# Mutating an antibody Fv against a bacterial helix-turn-helix protein

The target is a bacterial RsaL-like HTH domain-containing protein: MGKSMGGKSPKLICRTGQEARELRHKFGLNQVDFWGQIEVTQSGGSRYESGRRMPDQVTLLLHLAYGTERQANMLLAHLRQREE

The starting binder is an antibody Fv: VH: QVQLTESGPGLVAPSQSLSITCTVSGFSLTKYIIHWVRQPPGKGLEWLVVILSNGRTNYNSALKSRLSISKDNSKSQVFLKMNSLQTDDTAMYYCARFSDEDYWGQGTTLTVSS VL: DIELTQSPATLSVTPGDSVSLSCRASQSVDDELHWYQQKSHESPRLLIKYSSELASGIPSRFSGSGSGTDFTLSINSVETEDFGMYFCQQNITSPTTFGGGTKLEIK

Structure prediction before any mutation:
Amino acid sequence: MGKSMGGKSPKLICRTGQEARELRHKFGLNQVDFWGQIEVTQSGGSRYESGRRMPDQVTLLLHLAYGTERQANMLLAHLRQREE
Amino acid sequence: QVQLTESGPGLVAPSQSLSITCTVSGFSLTKYIIHWVRQPPGKGLEWLVVILSNGRTNYNSALKSRLSISKDNSKSQVFLKMNSLQTDDTAMYYCARFSDEDYWGQGTTLTVSS
Amino acid sequence: DIELTQSPATLSVTPGDSVSLSCRASQSVDDELHWYQQKSHESPRLLIKYSSELASGIPSRFSGSGSGTDFTLSINSVETEDFGMYFCQQNITSPTTFGGGTKLEIK
């Protein structure tokens, strides 16, 4: 698998499904509500939490949806960066 | 010292509306979600509704037409409203935070009676 | 909605007995099944989270097992403080649902 957005991406809050499960538990969200926020089905999310590799897009969306405002804004700024 | 406290009217006549407030302390409503659960006397627990940290809501479908939930993050308050009360709405009403640790309020009793 | 069926409805036991309470879900809830204790005039108290994890401050005589649809709460050597109601709860999806409860009472 290649690196998403190159190696310059900010450190993401969840790189593994286990980290996502820990975050979900911290905030008391069920799988439907947690994963549904980023358009992942409950069954898809359950498989990620059990060890299925999360696509890079999923890890980016988790960061934007569940990171602190600062973390999310830093990722957005990075993704929107353009030389003009 | 997480704490949740419900306050409500106690006694209400049939067909009227219920308004209950859950006041929280020790955590932010911008990070944690709040559920409402009721328990009729001598009976089991019935989930009513959840309000998520971002304000999205999910309602018990059997009660959805009569329920609404909202919150004021700055006041640390969650508001439950139920319309068209009947005697079988008599119950203890709890607010709760289901998270890495579970916290329940002490509950507030609603009696629906003439 | 996911129905949770608890059995038996009542267990009458003497302190020191060991007991098992059953909770069966109408469809898989994976390990997202929790157990609560409720004594008279009190709010529910979390005992077991995620099928088998002991909640903070709960004595080790309590344990939980199971996954999918069949779950068990076990109490080794019941103490007098353990009498009361026990509920299972699933929170894998909305609506969150509770079982009807098992009453643990002194024989």
């Amino acid at each position: 698998m290649g690196k998403s957005m190159g190696g310059k991406s900010p450190k993401l809050i969840c790189r593994t499904g286990q980290e996502a499960r820990e975050l979900r538990h911290k905030f008391g969200l069920n799988q439907v509500d947690f994963w549904g926020q980023i358009e992942v089905t409950q069954s898809g999310g359950s498989r990620y939490e059990s060890g299925r590799r999360m696509p890079d897009q999923v890890t980016l969306l988790l960061h934007l949806a569940y990171g602190t405002e600062r973390q999310a804004n830093m990722l957005l700024a990075h993704l929107r960066q353009r030389e003009e | 010292q997480v704490q949740l406290t419900e306050s409500g009217p106690g006694l209400v006549a049939p067909s009227q509306s219920l308004s209950i407030t859950c006041t929280v302390s020790g955590f932010s409503l911008t990070k944690y979600i709040i559920h409402w659960v009721r328990q009729p006397p001598g009976k089991g627990l019935e989930w009513l509704v959840v309000i998520l940290s971002n304000g999205r809501t999910n309602y018990n479908s059997a009660l959805k037409s009569r329920l609404s939930i909202s919150k004021d993050n700055s006041k640390s308050q969650v508001f439950l409203k139920m319309n068209s009360l009947q005697t079988d709405d008599t119950a203890m009403y709890y607010c709760a935070r289901f998270s890495d640790e579970d916290y329940w309020g002490q509950g507030t009793t609603l009696t629906v009676s003439s | 909605d996911i129905e949770l069926t608890q059995s038996p409805a009542t267990l009458s036991v003497t302190p020191g007995d060991s007991v098992s309470l059953s909770c069966r879900a109408s469809q898989s809830v994976d390990d997202e099944l929790h157990w609560y204790q409720q004594k008279s005039h009190e709010s529910p108290r979390l005992l077991i989270k995620y099928s088998s994890e002991l909640a903070s401050g709960i004595p080790s005589r309590f344990s939980g097992s199971g996954s999918g649809t069949d779950f068990t709460l076990s109490i080794n050597s019941v103490e007098t403080e353990d009498f009361g109601m026990y509920f299972c709860q699933q929170n894998i999806t909305s609506p969150t649902t509770f079982g009807g409860g098992t009453k643990l009472e002194i024989k």

The site centers on target residues R21 to Q37, helical stretches joined by a loop at G28, L29 and N30. The light chain faces R21, R24, H25 and N30 to V32, and reaches out to S46. The heavy chain meets K26, L29, D33 and Q37. Antibody residues are labeled heavy or light and numbered sequentially along each chain. All structures and effects on binding are computed, and none has been tested by experiment.

Step 1. With I to K at light position 92, the target is predicted to be engaged better than by the starting design. Light I92, in CDR-L3, packs against target Q31. Lysine keeps that packing and adds a backbone-to-backbone hydrogen bond with Q31. Light T93 and S94 gain contacts with target Q42 and V32, respectively, while light D30 loses its hydrogen bond to target S46. The benefit may come from how the loop settles, since the lysine forms no salt bridge. This becomes the working design.

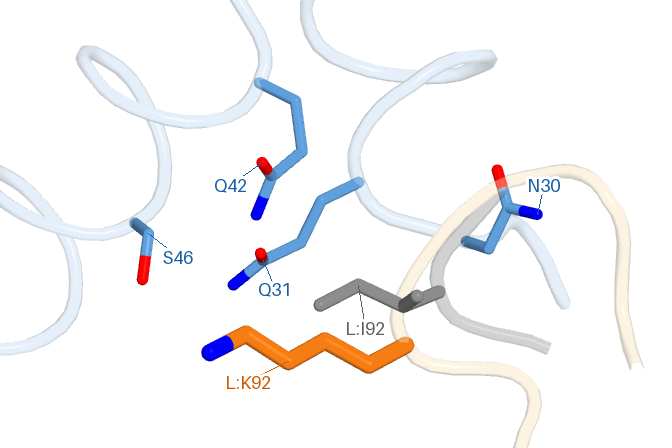
I to K at light position 92, with the old side chain in gray, the new one in orange, and target N30, Q31, Q42 and S46 in blue. The close-ups each come from a single predicted structure, whose polar contacts are dashed; only those that persist from model to model count as bonds in the text.

Step 2. E to D at light position 32 is predicted to strengthen binding. The glutamate, in CDR-L1, forms salt bridges with target R21 and R24 and both packs against and hydrogen-bonds to H25, but it lies close to the negative target E49. The shorter aspartate keeps the R24 bridge and the H25 hydrogen bond, gives up the other contacts, and stays clear of E49. Relief of repulsion may contribute. The mutation is kept.

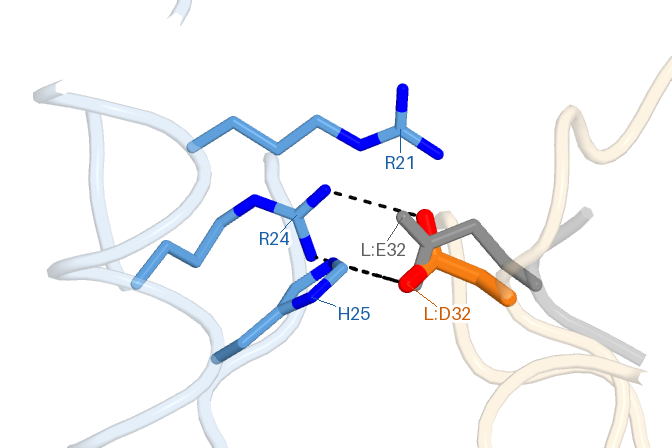
E to D at light position 32, with target R21, R24 and H25.

Step 3. K to D at heavy position 31 greatly destabilizes the modeled complex. The lysine, in CDR-H1, has no lasting contact with the target. With aspartate the binder shifts, and the new residue meets target T68 and the backbone of E69. Heavy I33 and H35 also find new partners, but heavy L52 and N58 lose target D33, and light D32 loses its hydrogen bond to target H25. The new contacts apparently do not make up for the old. The lysine stays.

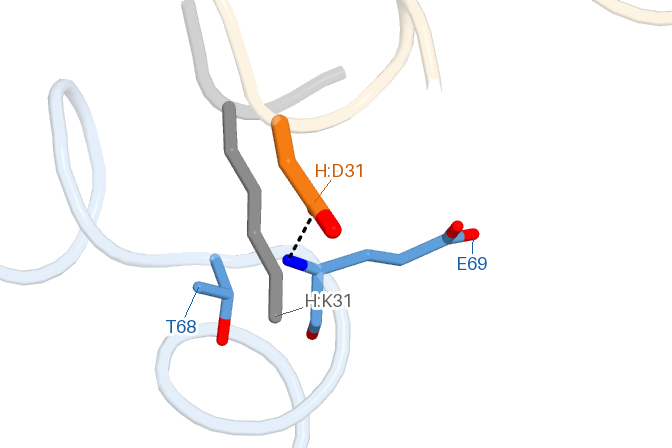
K to D at heavy position 31, with the old binder laid onto the new pose and target T68 and E69 drawn.

Step 4. Given D to T at light position 31, binding is expected to improve. The aspartate's salt bridge with target R21 becomes a hydrogen bond from threonine. A neutral polar group may suffice here, costing less to strip of water and easing the crowding of negative charge between light D30 and D32. Threonine joins the working design.

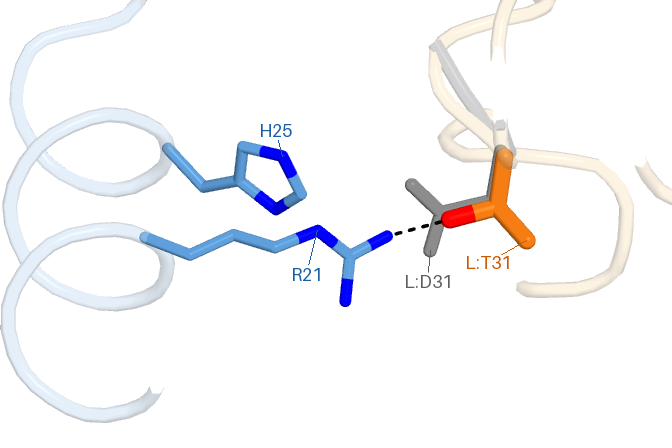
D to T at light position 31, with target R21 and H25.

Step 5. With N to G at light position 91, the target is predicted to be engaged far worse than by the working design. The asparagine hydrogen-bonds to target N30, whereas glycine only grazes R24, L29 and N30. Light D32 gains packing against target H25, but this seems poor compensation for a lost bond and a probably looser CDR-L3. The mutation is dropped.

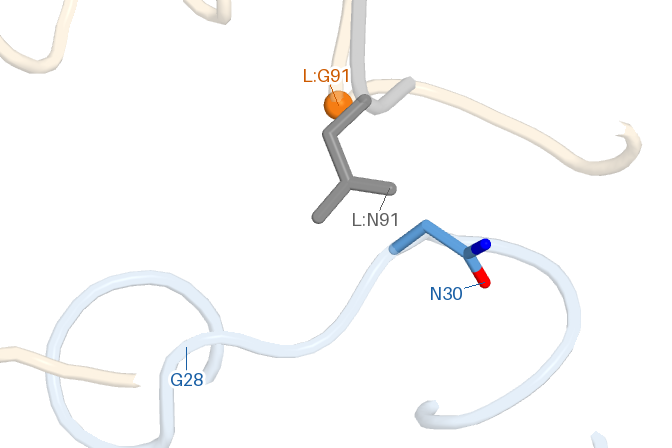
N to G at light position 91, with target G28 and N30.

Step 6. K to D at heavy position 31, now tried alongside light T31, greatly weakens predicted binding. This time neither residue holds a contact with the target, and light S94 loses its hydrogen bond to target N30. The local contacts do not explain so large an effect, though the charge reversal could act at a distance. The lysine again stays.

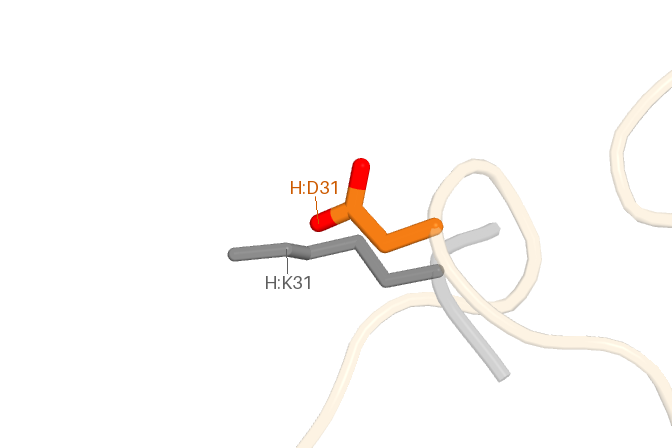
K to D at heavy position 31, with no target residue near enough to draw.

Step 7. T to Y at light position 96 is computed to destabilize the complex severely. The threonine, in CDR-L3, makes no persistent target contact, and with tyrosine the binder cannot be placed reliably. There may be no room for an aromatic ring, but without a trustworthy structure this is conjecture. Threonine is retained.

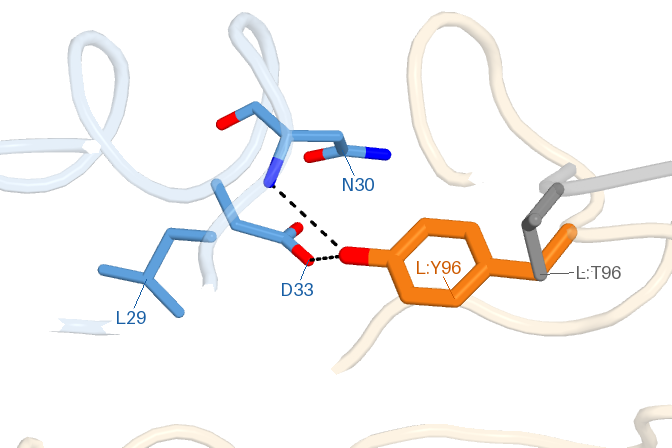
T to Y at light position 96, with target L29, N30 and D33.

Step 8. Given I to M at heavy position 34, expected binding is essentially unaltered. Neither side chain at this CDR-H1 position engages the target, so exchanging one hydrophobic residue for another plausibly matters little. The working design keeps isoleucine.

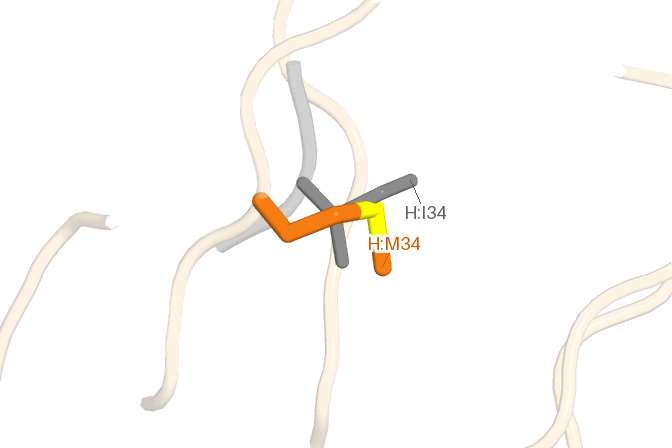
I to M at heavy position 34, with no target residue in drawing range.

Step 9. With N to D at heavy position 58, predicted engagement is worse than with the working design. The asparagine, in CDR-H2, hydrogen-bonds to target D33. Aspartate has a similar shape but cannot donate that bond, and it sets one negative charge against another, which is the likely cost. Light N91 and S94 also lose their bonds to target N30, with light N91 turning to the backbone of target G28. The mutation is rejected.

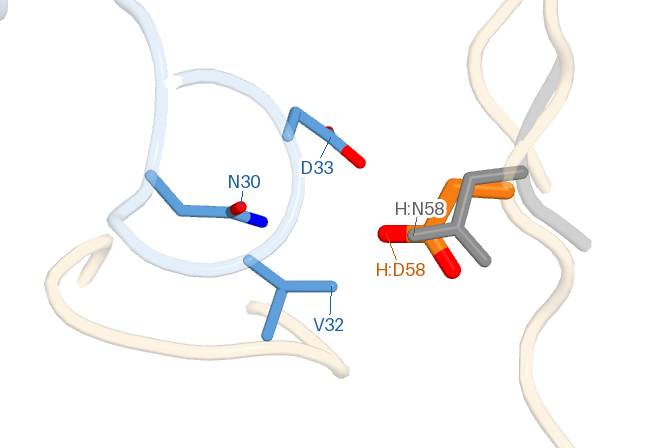
N to D at heavy position 58, with target N30, V32 and D33.

Step 10. L to A at heavy position 52 is predicted to weaken binding sharply. The leucine, also in CDR-H2, rests against target D33. Alanine's methyl group falls short of the target and probably leaves a gap. Leucine remains.

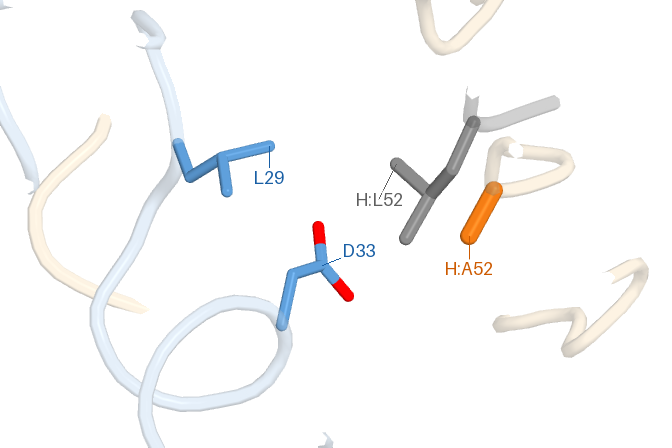
L to A at heavy position 52, with target L29 and D33.

Step 11. F to L at heavy position 98 leaves the modeled complex about as stable as before. The phenylalanine, in CDR-H3, only brushes target F27 and G28, and leucine brushes G28. The ring seems to add little. The working design is unchanged.

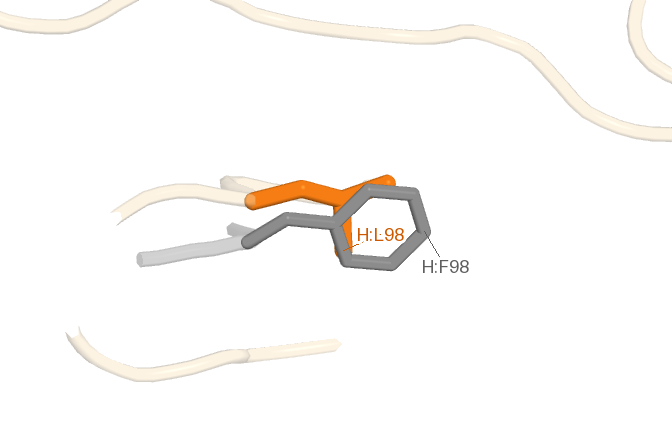
F to L at heavy position 98, with no target residue close enough to show.

Step 12. Given D to E at light position 32, the reverse of step 2, binding is expected to diminish. Glutamate keeps the salt bridge with target R24 and the hydrogen bond to H25, and adds packing against H25. No close approach to target E49 appears this time, so that repulsion cannot be the whole explanation for step 2. The contacts do not account for the loss, though the shorter aspartate may pay less to be held still. Aspartate stays.

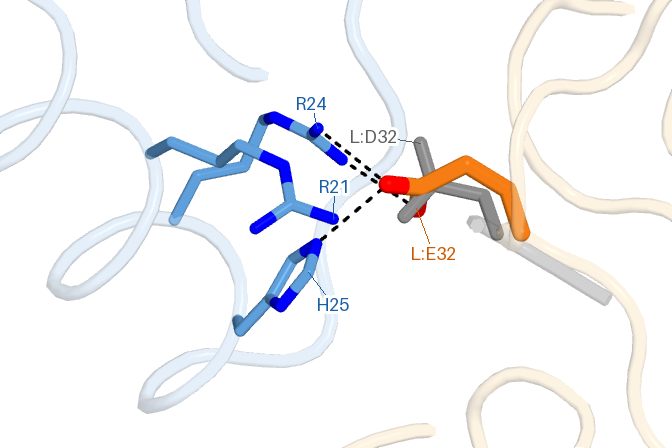
D to E at light position 32, with target R21, R24 and H25.

Step 13. With L to S at heavy position 52, the target is predicted to be engaged less well than by the working design. Serine loses the packing against target D33, and heavy N58 loses its hydrogen bond to the same residue. Together with step 10, this suggests that the position needs bulk, although the contacts do not show why alanine costs more. Leucine is kept.

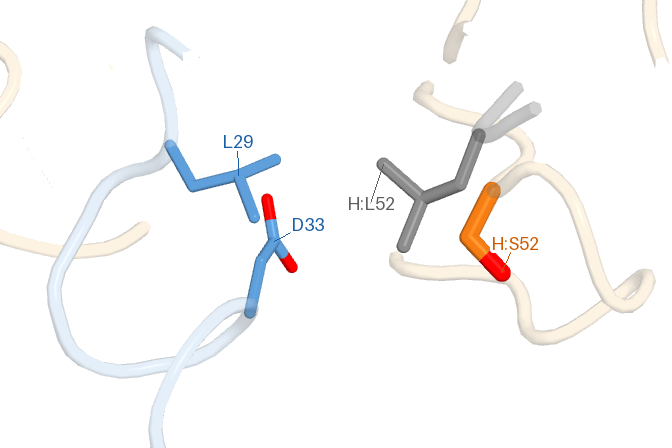
L to S at heavy position 52, with target L29 and D33.

Step 14. Y to F at light position 50 weakens predicted binding. The tyrosine, in CDR-L2, packs against target H25 and hydrogen-bonds to its backbone. Phenylalanine preserves the packing but lacks the hydroxyl, so the missing bond is the probable cause. Tyrosine is retained.

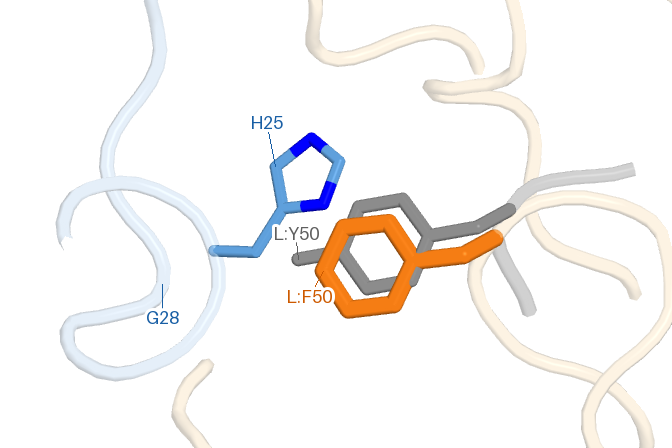
Y to F at light position 50, with target H25 and G28.

Step 15. S to R at light position 94 is predicted to destabilize the complex greatly. The serine hydrogen-bonds to target N30 and sits against V32. With arginine, no dependable binding arrangement emerges. A long, charged side chain may not fit here, though no reliable contacts are available to confirm this. Serine stays.

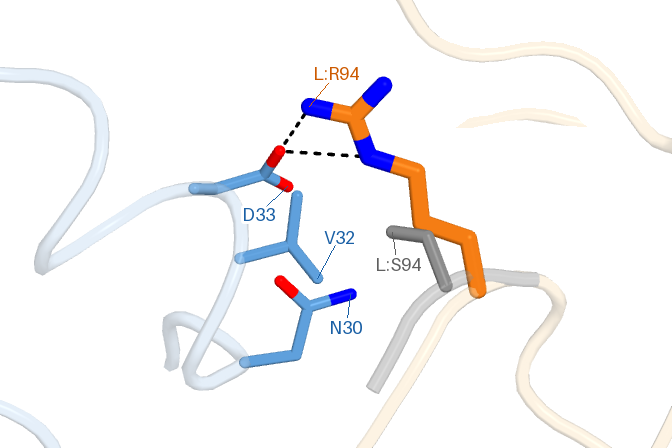
S to R at light position 94, with target N30, V32 and D33.

The best design is the one reached in step 4, carrying light T31, D32 and K92: VH: QVQLTESGPGLVAPSQSLSITCTVSGFSLTKYIIHWVRQPPGKGLEWLVVILSNGRTNYNSALKSRLSISKDNSKSQVFLKMNSLQTDDTAMYYCARFSDEDYWGQGTTLTVSS VL: DIELTQSPATLSVTPGDSVSLSCRASQSVDTDLHWYQQKSHESPRLLIKYSSELASGIPSRFSGSGSGTDFTLSINSVETEDFGMYFCQQNKTSPTTFGGGTKLEIK

It is predicted to bind far better than the starting design, with moderate confidence in the modeled interface.

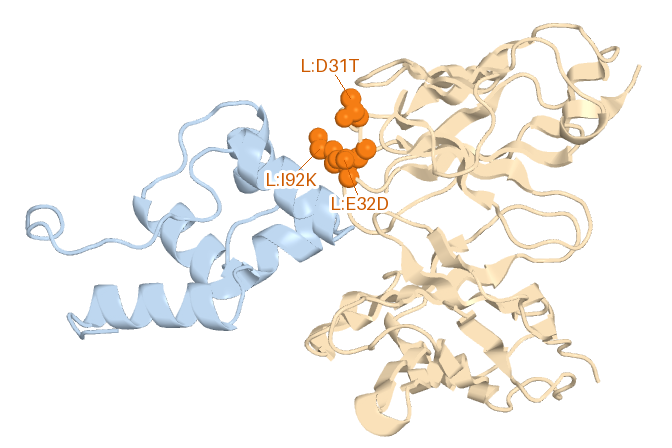
The final complex, with the target in pale blue, the binder in pale orange, and the side chains that differ from the start as orange spheres.

Against this target, the predictions favor short polar side chains facing the arginines: threonine at light 31 for R21, and aspartate at light 32 for R24 and H25. Light 50 does best with tyrosine, which offers target H25 both a ring and a hydroxyl. Target N30 is served by the small hydrogen-bonding side chains of light N91 and S94, while light K92 lies along target Q31. At target D33, the predictions favor leucine's bulk at heavy 52 and a neutral hydrogen-bond donor at heavy 58. Heavy I33, heavy N54 and light T93 also contact the target, but are not varied.

Conservative hydrophobic changes at heavy 34 and 98 appear neutral. The predictions disfavor aspartate at heavy 31 or 58, small residues at heavy 52, glycine at light 91, and large side chains at light 94 or 96.